Client: My target is a WGR domain-containing protein. What is its binding site like?

Consultant: It combines a strand with exposed backbone, a hydrophobic patch, and charged side chains of both signs.

Client: The target sequence is: MTPHDGTAAHVRYEIRFQSLFHSGRGLSFPCDAHGRVRVDELSDRARHNFHQAQAMVGREYATPAVQLAELH

My starting antibody Fv is: VH: QVQLVESGGGVVQPGRSLRLSCAASGFTISSFAMHWVRQAPGKGLEWVAVMNSGGSNTDYVDSVKGRFTISRDNSKNTLYLQMNRLRAEDTAVYYCARGSKIIDVFKRSPLGYDISVWGQGTTVTVSS VL: DIQMTQSPSSLSASVGDRVTITCRASQGINNNLGWYQQKPGKAPKRLIYAADSLESGVPSRFSGSGSGTEFTLTISSVQPEDFVTYYCLQNYKSKYTFGGGTKVEIK

Co-folded model of the target and the binder:
Amino acid sequence: MTPHDGTAAHVRYEIRFQSLFHSGRGLSFPCDAHGRVRVDELSDRARHNFHQAQAMVGREYATPAVQLAELH
Amino acid sequence: QVQLVESGGGVVQPGRSLRLSCAASGFTISSFAMHWVRQAPGKGLEWVAVMNSGGSNTDYVDSVKGRFTISRDNSKNTLYLQMNRLRAEDTAVYYCARGSKIIDVFKRSPLGYDISVWGQGTTVTVSS
Amino acid sequence: DIQMTQSPSSLSASVGDRVTITCRASQGINNNLGWYQQKPGKAPKRLIYAADSLESGVPSRFSGSGSGTEFTLTISSVQPEDFVTYYCLQNYKSKYTFGGGTKVEIK
Repeated sequence: MTPHDGTAAHVRYEIRFQSLFHSGRGLSFPCDAHGRVRVDELSDRARHNFHQAQAMVGREYATPAVQLAELH
Repeated sequence: QVQLVESGGGVVQPGRSLRLSCAASGFTISSFAMHWVRQAPGKGLEWVAVMNSGGSNTDYVDSVKGRFTISRDNSKNTLYLQMNRLRAEDTAVYYCARGSKIIDVFKRSPLGYDISVWGQGTTVTVSS
Repeated sequence: DIQMTQSPSSLSASVGDRVTITCRASQGINNNLGWYQQKPGKAPKRLIYAADSLESGVPSRFSGSGSGTEFTLTISSVQPEDFVTYYCLQNYKSKYTFGGGTKVEIK
């Protein structure tokens, strides 16, 4: 992962909450390299899901991890 | 895209009132905390007021408490600053600003608001 | 209220110099500090949030560090457009407070 020269447009991170019960399922949210989420910039649905995911770590989801987001 | 446009500035005498408006576009104003920030000529930035996204919680810098009121009209997507009993020291460029809430997933950071988007400002001059 | 002491109030640098600006909070604020740039006659622009997170579209020569009470903005190699004024903002709790500003001037 390499910072872009003068911009960050091509490097994006996400925080991943992986399901403990269903391999390949989980929730991901945009974040910075340190796992900080700008919650006001999420949609209402995404914000609700984010708060639920945080509350359900250890029950529904594994410890979250920061990873690179796929670019289109 | 996201934009804030202030209006309502002007030249007024001390003791008079003025209401500033801030029209928001590209986002719903009631989904964010909103701030007013001012800058006196040749001086630094001074935070003036905040309203949370719910509209129920406001706070002000001490020098304007009891004189200034932050409010909004959700149907017009517009923030206001009512400024009463203006003083010469209220002379400044007034910026409307959108607050941003950041959560550190690993530290559960406190619920303060930073400032992510700024308008271009409207000038208020209070002089006799 | 939380006081933010920003230093220096001004500094002179040549293009290519490393520039360091410091803000000190009167109490612990964890990582609740932002750095802002303001060009003359323009609104401020956020550079850094959460003490060390670089805003999208901000050049990588800018970086932030610190936590608790002492924070630093660094410009690794100052460019002609960087000779403007910088402010820190504590966003730990209202009443929110800016540092006094640092004007970076060309030598």

Consultant: All structures and binding effects here are model predictions, so experiments might show something different. Binder residues carry HC or LC for heavy or light chain, numbered sequentially along each; unprefixed residues are the target's. Initially, the HC CDR3 loop pairs its backbone with Gly35, Val37 and Val39, while the LC meets Asp32, Arg36 and Arg38. Each candidate modifies the template, the best design so far.

Client: HC Tyr113 grazes Asp40, and LC Ser53 hydrogen-bonds to Asp32 and Arg36. Should HC Y113E with LC S53N be avoided?

Consultant: Yes, predicted binding drops sharply, and no reliable pose emerges. Glutamate may repel Asp40, and asparagine may not fit serine's hydrogen-bond geometry.

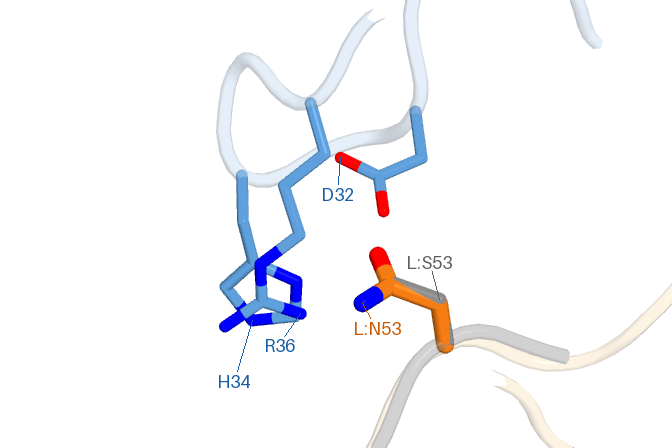
LC S53N overlaid on the template pose near Asp32 and Arg36, with the old side chain gray, the new one orange and target residues blue. These views use one predicted model apiece and draw its polar contacts as dashes; the text goes by what most predictions agree on, which may be fewer bonds.

Client: HC Ser100 brushes Asp40 and Glu41, while HC Asp104 salt-bridges Arg36. Would HC S100D/D104F tighten or loosen the grip?

Consultant: Loosen it greatly, in the prediction, leaving the placement uncertain. The pair probably loses an attraction to Arg36 while pushing negative charge toward two acids.

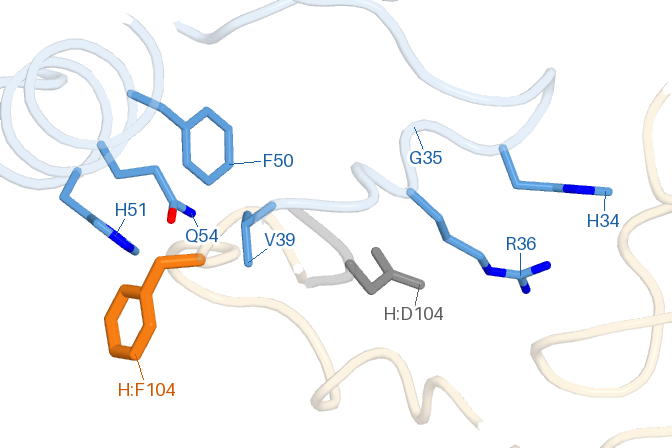
HC D104F overlaid on the template pose near Arg36 and Phe50.

Client: HC Ile103 lies against Val39 and Phe50, HC Phe106 against Ile15, Gly35, Pro64 and Val66, and LC Tyr49 against Arg38. Is HC I103N/F106M with LC Y49E expected to increase affinity?

Consultant: No; a large decrease is expected, with no dependable complex. Polar asparagine on a hydrophobic surface is a plausible cause, though not an isolated one.

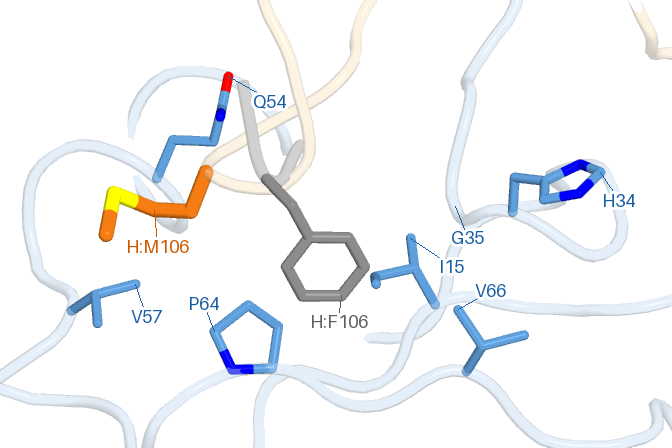
HC F106M overlaid on the template pose near Ile15, Pro64 and Val66.

Client: Is HC F106L with LC N31K an upgrade? HC Phe106 covers that same patch, and LC Asn31 just reaches Arg36.

Consultant: Yes, a predicted upgrade, and it becomes the template. Leucine keeps only the Val66 contact, but HC Val105 gains packing with Val37, HC Leu111 meets Arg36, and LC Tyr49 hydrogen-bonds to Asp32. The smaller side chain may let the loop settle, outweighing the like charge of LC Lys31 near Arg36.

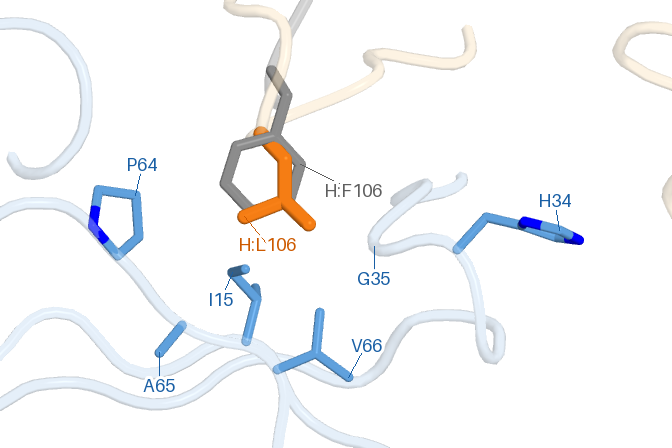
HC F106L beside Ile15, Pro64 and Val66.

Client: HC Ser100 skims Asp40, and HC Arg108 skims Gln54 and Val57. What is the impact of HC S100V/R108N on binding strength?

Consultant: Predicted strength decreases. Valine rests against Arg38 and Glu41, and asparagine hydrogen-bonds to Gln54, so the contacts don't readily explain the loss.

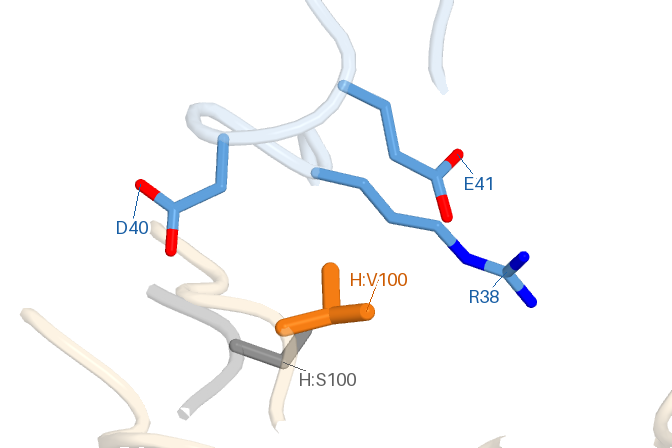
HC S100V beside Arg38, Asp40 and Glu41.

Client: HC Leu106 touches Val66, while LC Asn91 has no lasting target contact. Should HC L106F with LC N91V be avoided?

Consultant: Yes, modelled binding drops. Phenylalanine recovers its old contacts, but HC Val105 loses Val37 and LC Ala50 loses its backbone hydrogen bond to Arg36. That suggests leucine suits its neighbors better, although LC N91V may contribute.

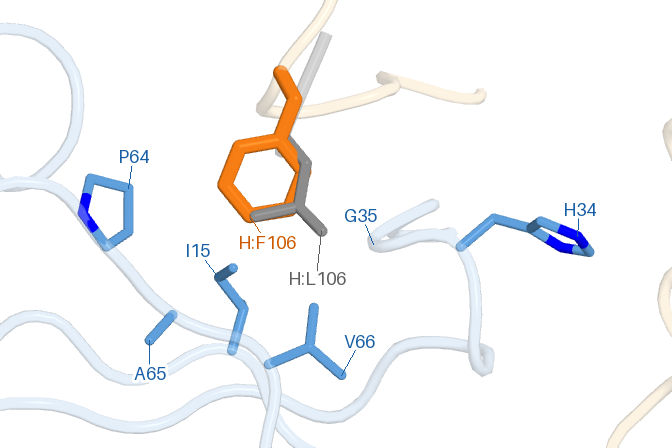
HC L106F beside Ile15, Gly35, Pro64 and Val66.

Client: Would HC S100V/R108N with LC K95R tighten or loosen the grip? The old HC residues only brush Asp40, Gln54 and Val57, and LC Lys95 has no steady partner.

Consultant: Loosen it, by prediction. Valine meets Arg38, asparagine hardly reaches Gln54, and LC Arg95 stays unengaged, apparently offering nothing to rescue the pair.

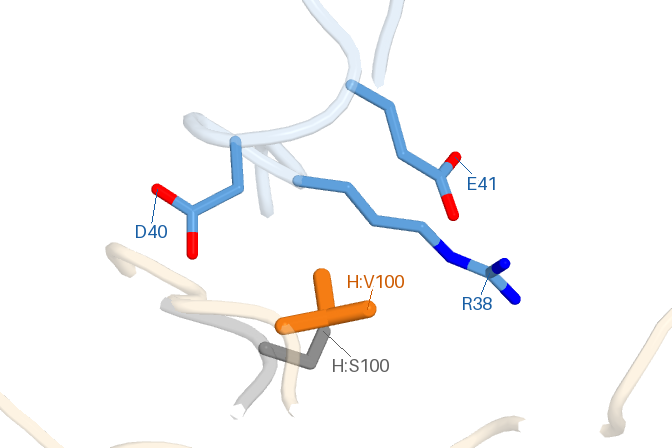
HC S100V with Arg38, Asp40 and Glu41 nearby.

Client: HC Ser100 grazes Asp40, LC Ala50 holds Arg36 through packing and a backbone hydrogen bond, and LC Glu55 salt-bridges Arg38. Is HC S100N with LC A50D/E55Q expected to increase affinity?

Consultant: No; a decrease is expected. HC Asn100 hydrogen-bonds to Glu41, and LC Asp50 and HC Asp114 take over pairing with Arg38. However, Arg36 loses its LC Ala50 contacts and its bridge to HC Asp104, probably a poor trade.

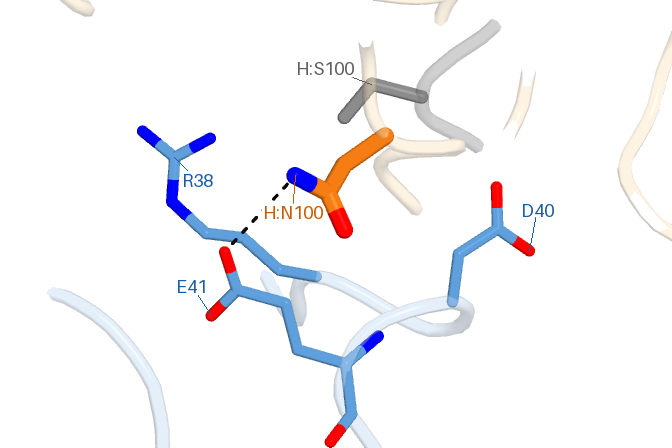
HC S100N beside Arg38, Asp40 and Glu41.

Client: HC Ser31 skims Asp40, HC Phe32 leans on it, and LC Ala50 holds Arg36. Is HC S31Y/F32N with LC A50D an upgrade?

Consultant: No, a large predicted downgrade. Tyrosine reaches Asp44 and Arg47, and asparagine retains Asp40. LC Asp50 bridges to Arg38 but sits near the like-charged Asp32, while LC Asp52 loses its bridge to Arg36. Disturbing the Arg36 network again looks costly.

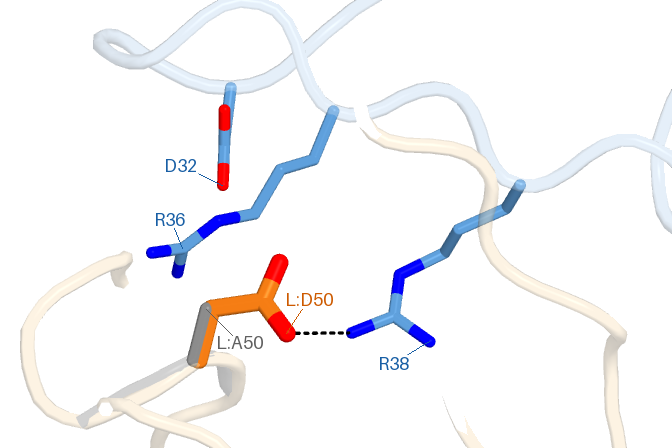
LC A50D near Asp32, Arg36 and Arg38, with the old binder overlaid on the new pose.

Client: Identify the impact of HC S100D/D104W, which replaces a light touch on Asp40 and a salt bridge to Arg36.

Consultant: Computed binding strength decreases steeply, and the pose is unresolved. Tryptophan, like phenylalanine, cannot supply the missing charge, but both candidates also carry HC S100D, so the blame cannot be divided.

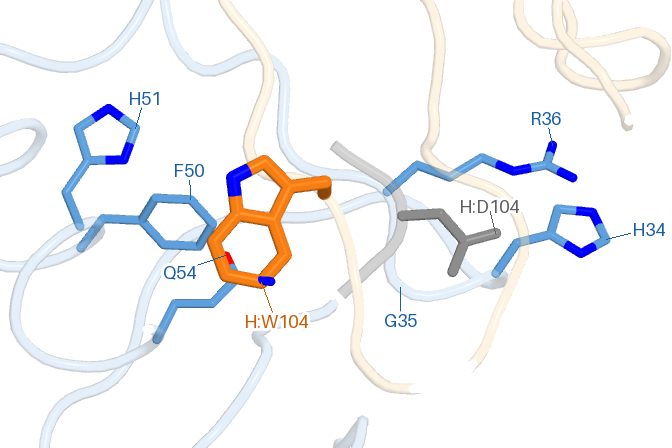
HC D104W overlaid on the template pose near Arg36, Phe50 and His51.

Client: HC Gly99 brushes Asp40, HC Ile103 covers Val39 and Phe50, and LC Ser53 hydrogen-bonds to Asp32 and Arg36. Should HC G99N/I103T with LC S53E be avoided?

Consultant: Yes, predicted binding drops heavily, without a trustworthy pose. Threonine likely offers too little hydrophobic surface, and glutamate may repel Asp32.

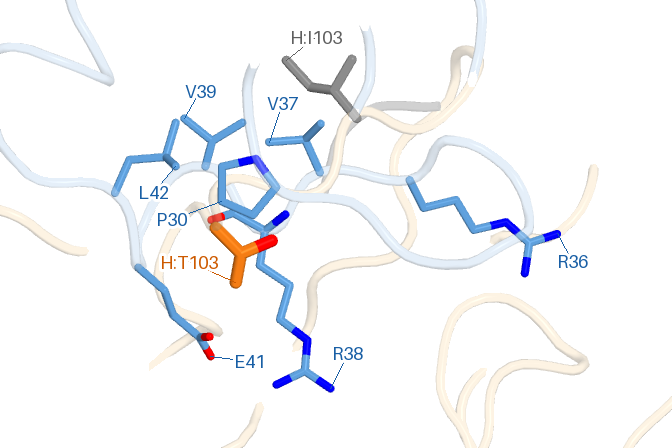
HC I103T overlaid on the template pose near Val37 and Val39.

Client: HC Ser100 grazes Asp40, HC Ile102 skims Arg36 through Arg38, and LC Glu55 pairs with Arg38. Would HC S100N/I102Q with LC E55W tighten or loosen the grip?

Consultant: It is predicted to loosen considerably, with no clear binding arrangement. Tryptophan swaps a charge for bulk, and glutamine might unsettle the paired stretch of the loop.

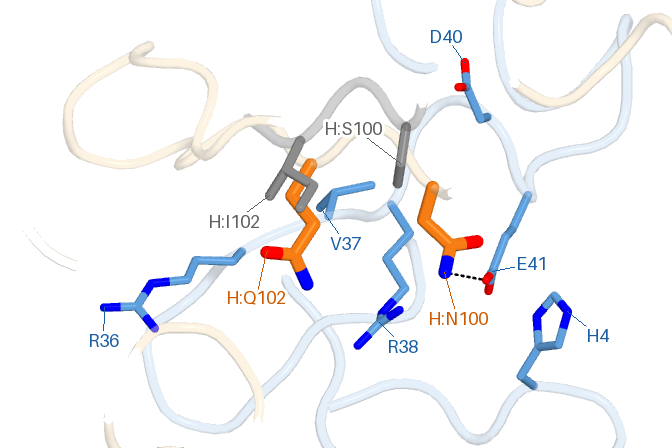
HC S100N/I102Q beside Arg36, Arg38, Asp40 and Glu41.

Client: HC Ile103 contacts Val37, Val39 and Phe50, LC Tyr49 contacts Asp32 and Arg38, and LC Ala50 holds Arg36. Is HC I103T with LC Y49K/A50Q expected to increase affinity?

Consultant: No; a large decrease is expected, and the binder cannot be placed reliably. Reduced hydrophobic packing, lysine near Arg38 and crowding at Arg36 could all contribute.

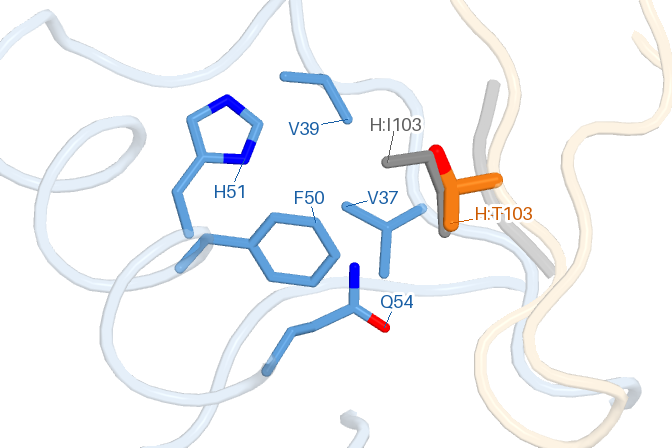
HC I103T beside Val37, Val39 and Phe50.

Client: HC Ile102 skims the target strand, LC Ser53 bonds to Asp32 and Arg36, and LC Leu54 lacks a steady contact. Is HC I102F with LC S53Y/L54Y an upgrade?

Consultant: No, a severe computed downgrade, with no convincing pose. The aromatic rings may crowd the interface, especially where the small serine fits.

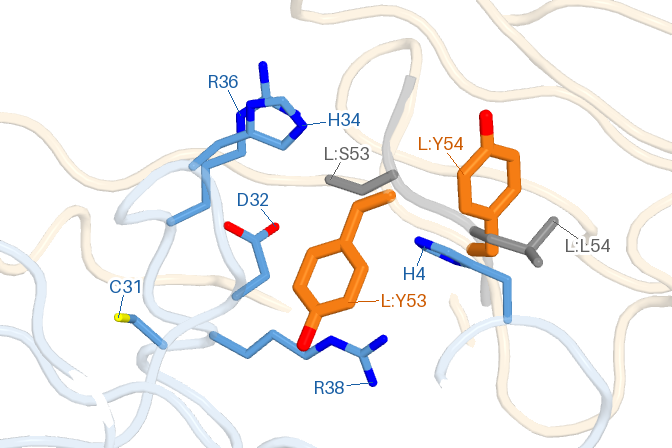
LC S53Y/L54Y overlaid on the template pose near Asp32, Arg36 and Arg38.

Client: HC Ser53 has no regular partner, and HC Gly99 and HC Ser100 only brush Asp40. How does HC S53K/G99A/S100V affect binding strength?

Consultant: Predicted strength increases, making this the template. HC Lys53 salt-bridges Asp40 despite nearby Arg47, valine packs against Asp40 and Glu41, and alanine still only grazes Asp40. The bridge is a plausible driver, since HC S100V also appears in losing candidates, but no substitution is isolated.

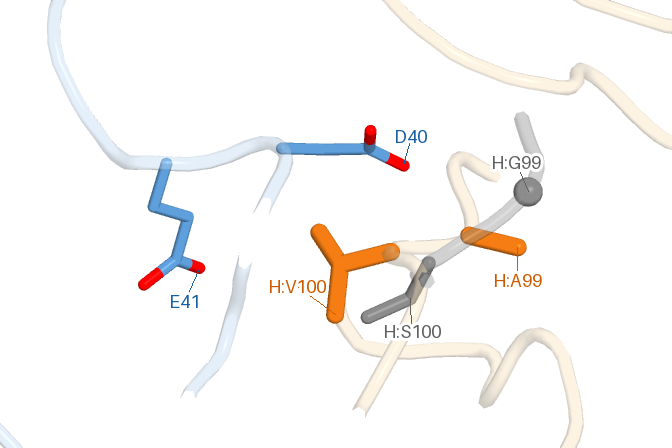
HC G99A/S100V beside Asp40 and Glu41.

Client: HC Lys53 and HC Val100 now engage that acidic patch, while LC Asp52 bonds to His34 and bridges to Arg36. Should HC K53S/V100A with LC D52S be avoided?

Consultant: Yes, expected binding drops sharply, and no pose is well defined. Removing charge partners for both Asp40 and Arg36 while trimming valine probably strips away too much.

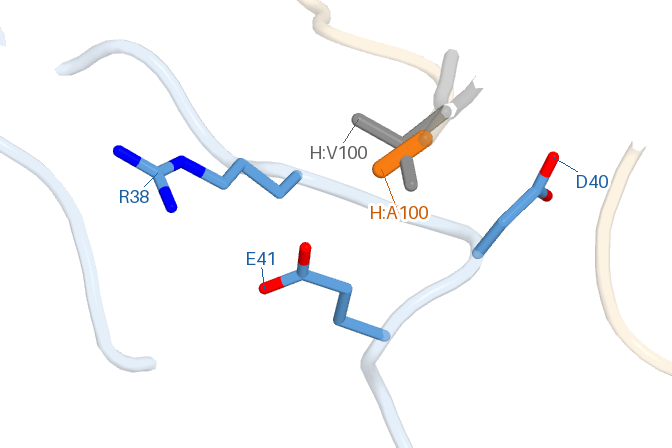
HC V100A beside Arg38, Asp40 and Glu41.

Client: HC Val105 nestles among Ile15, Val37, Phe50 and Pro64; HC Ser31 grazes Asp40, and LC Ser56 grazes Ala9. Would HC S31D/V105T with LC S56N tighten or loosen the grip?

Consultant: Loosen it markedly, by prediction, leaving no settled pose. Threonine resembles valine in shape but would put a hydroxyl in a hydrophobic pocket, and aspartate may repel Asp40.

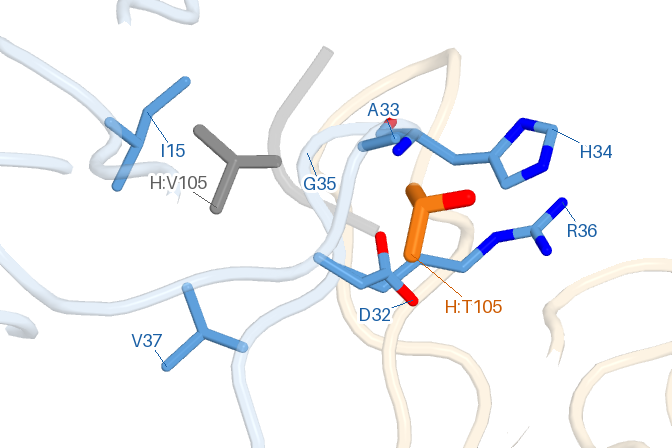
HC V105T overlaid on the template pose near Ile15, Gly35 and Val37.

Client: HC Arg108 brushes Gln54 and Val57, while HC Asp114 and LC Tyr96 make no persistent contact. Is HC R108N/D114S with LC Y96Q expected to increase affinity?

Consultant: Yes, an increase is expected, and all three are kept. HC Asn108 hydrogen-bonds to Gln54, the other two remain unengaged, and LC Glu55 loses its Arg38 bridge. The Gln54 bond also occurs in a losing candidate, so contacts alone don't explain the gain.

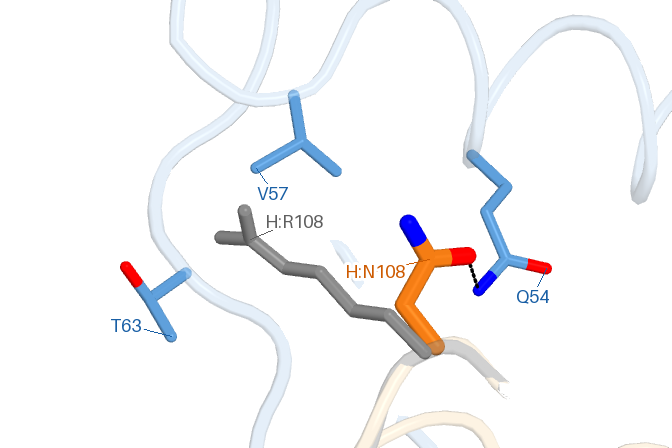
HC R108N beside Gln54, Val57 and Thr63.

Client: Which design is best overall?

Consultant: That last one, predicted to be far better than the start, with a confidently modelled interface. It carries HC S53K/G99A/S100V/F106L/R108N/D114S and LC N31K/Y96Q.

Its sequence is: VH: QVQLVESGGGVVQPGRSLRLSCAASGFTISSFAMHWVRQAPGKGLEWVAVMNKGGSNTDYVDSVKGRFTISRDNSKNTLYLQMNRLRAEDTAVYYCARAVKIIDVLKNSPLGYSISVWGQGTTVTVSS VL: DIQMTQSPSSLSASVGDRVTITCRASQGINKNLGWYQQKPGKAPKRLIYAADSLESGVPSRFSGSGSGTEFTLTISSVQPEDFVTYYCLQNYKSKQTFGGGTKVEIK

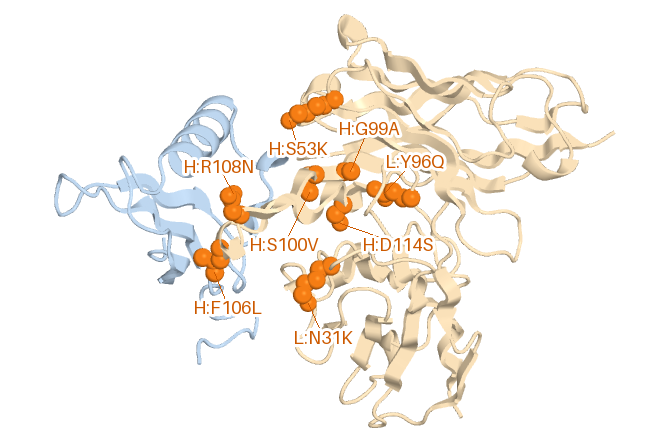
The final complex, with the target pale blue, the binder pale orange and side chains that differ from the start as orange spheres.

Client: What does this target want from a binder?

Consultant: The predictions favor backbone pairing through HC Lys101, HC Ile103 and HC Val105, with the latter two presenting hydrophobic side chains around Phe50. Beside them, HC Leu106 appears preferable to phenylalanine. They also favor surrounding Arg36 with the acids HC Asp104 and LC Asp52 and the small LC Ala50 and LC Ser53, while LC Tyr49 hydrogen-bonds to Asp32 and Arg38. At Asp40, the favored combination is positive HC Lys53 with packing from HC Phe32 and HC Val100. A salt bridge to Arg38 seems dispensable.

Because substitutions come in groups, each preference is an inference. Still, the predictions favor avoiding polar replacements for HC Ile103 or HC Val105, new acids near Asp32 or Asp40, and bulk or lost negative charge around Arg36.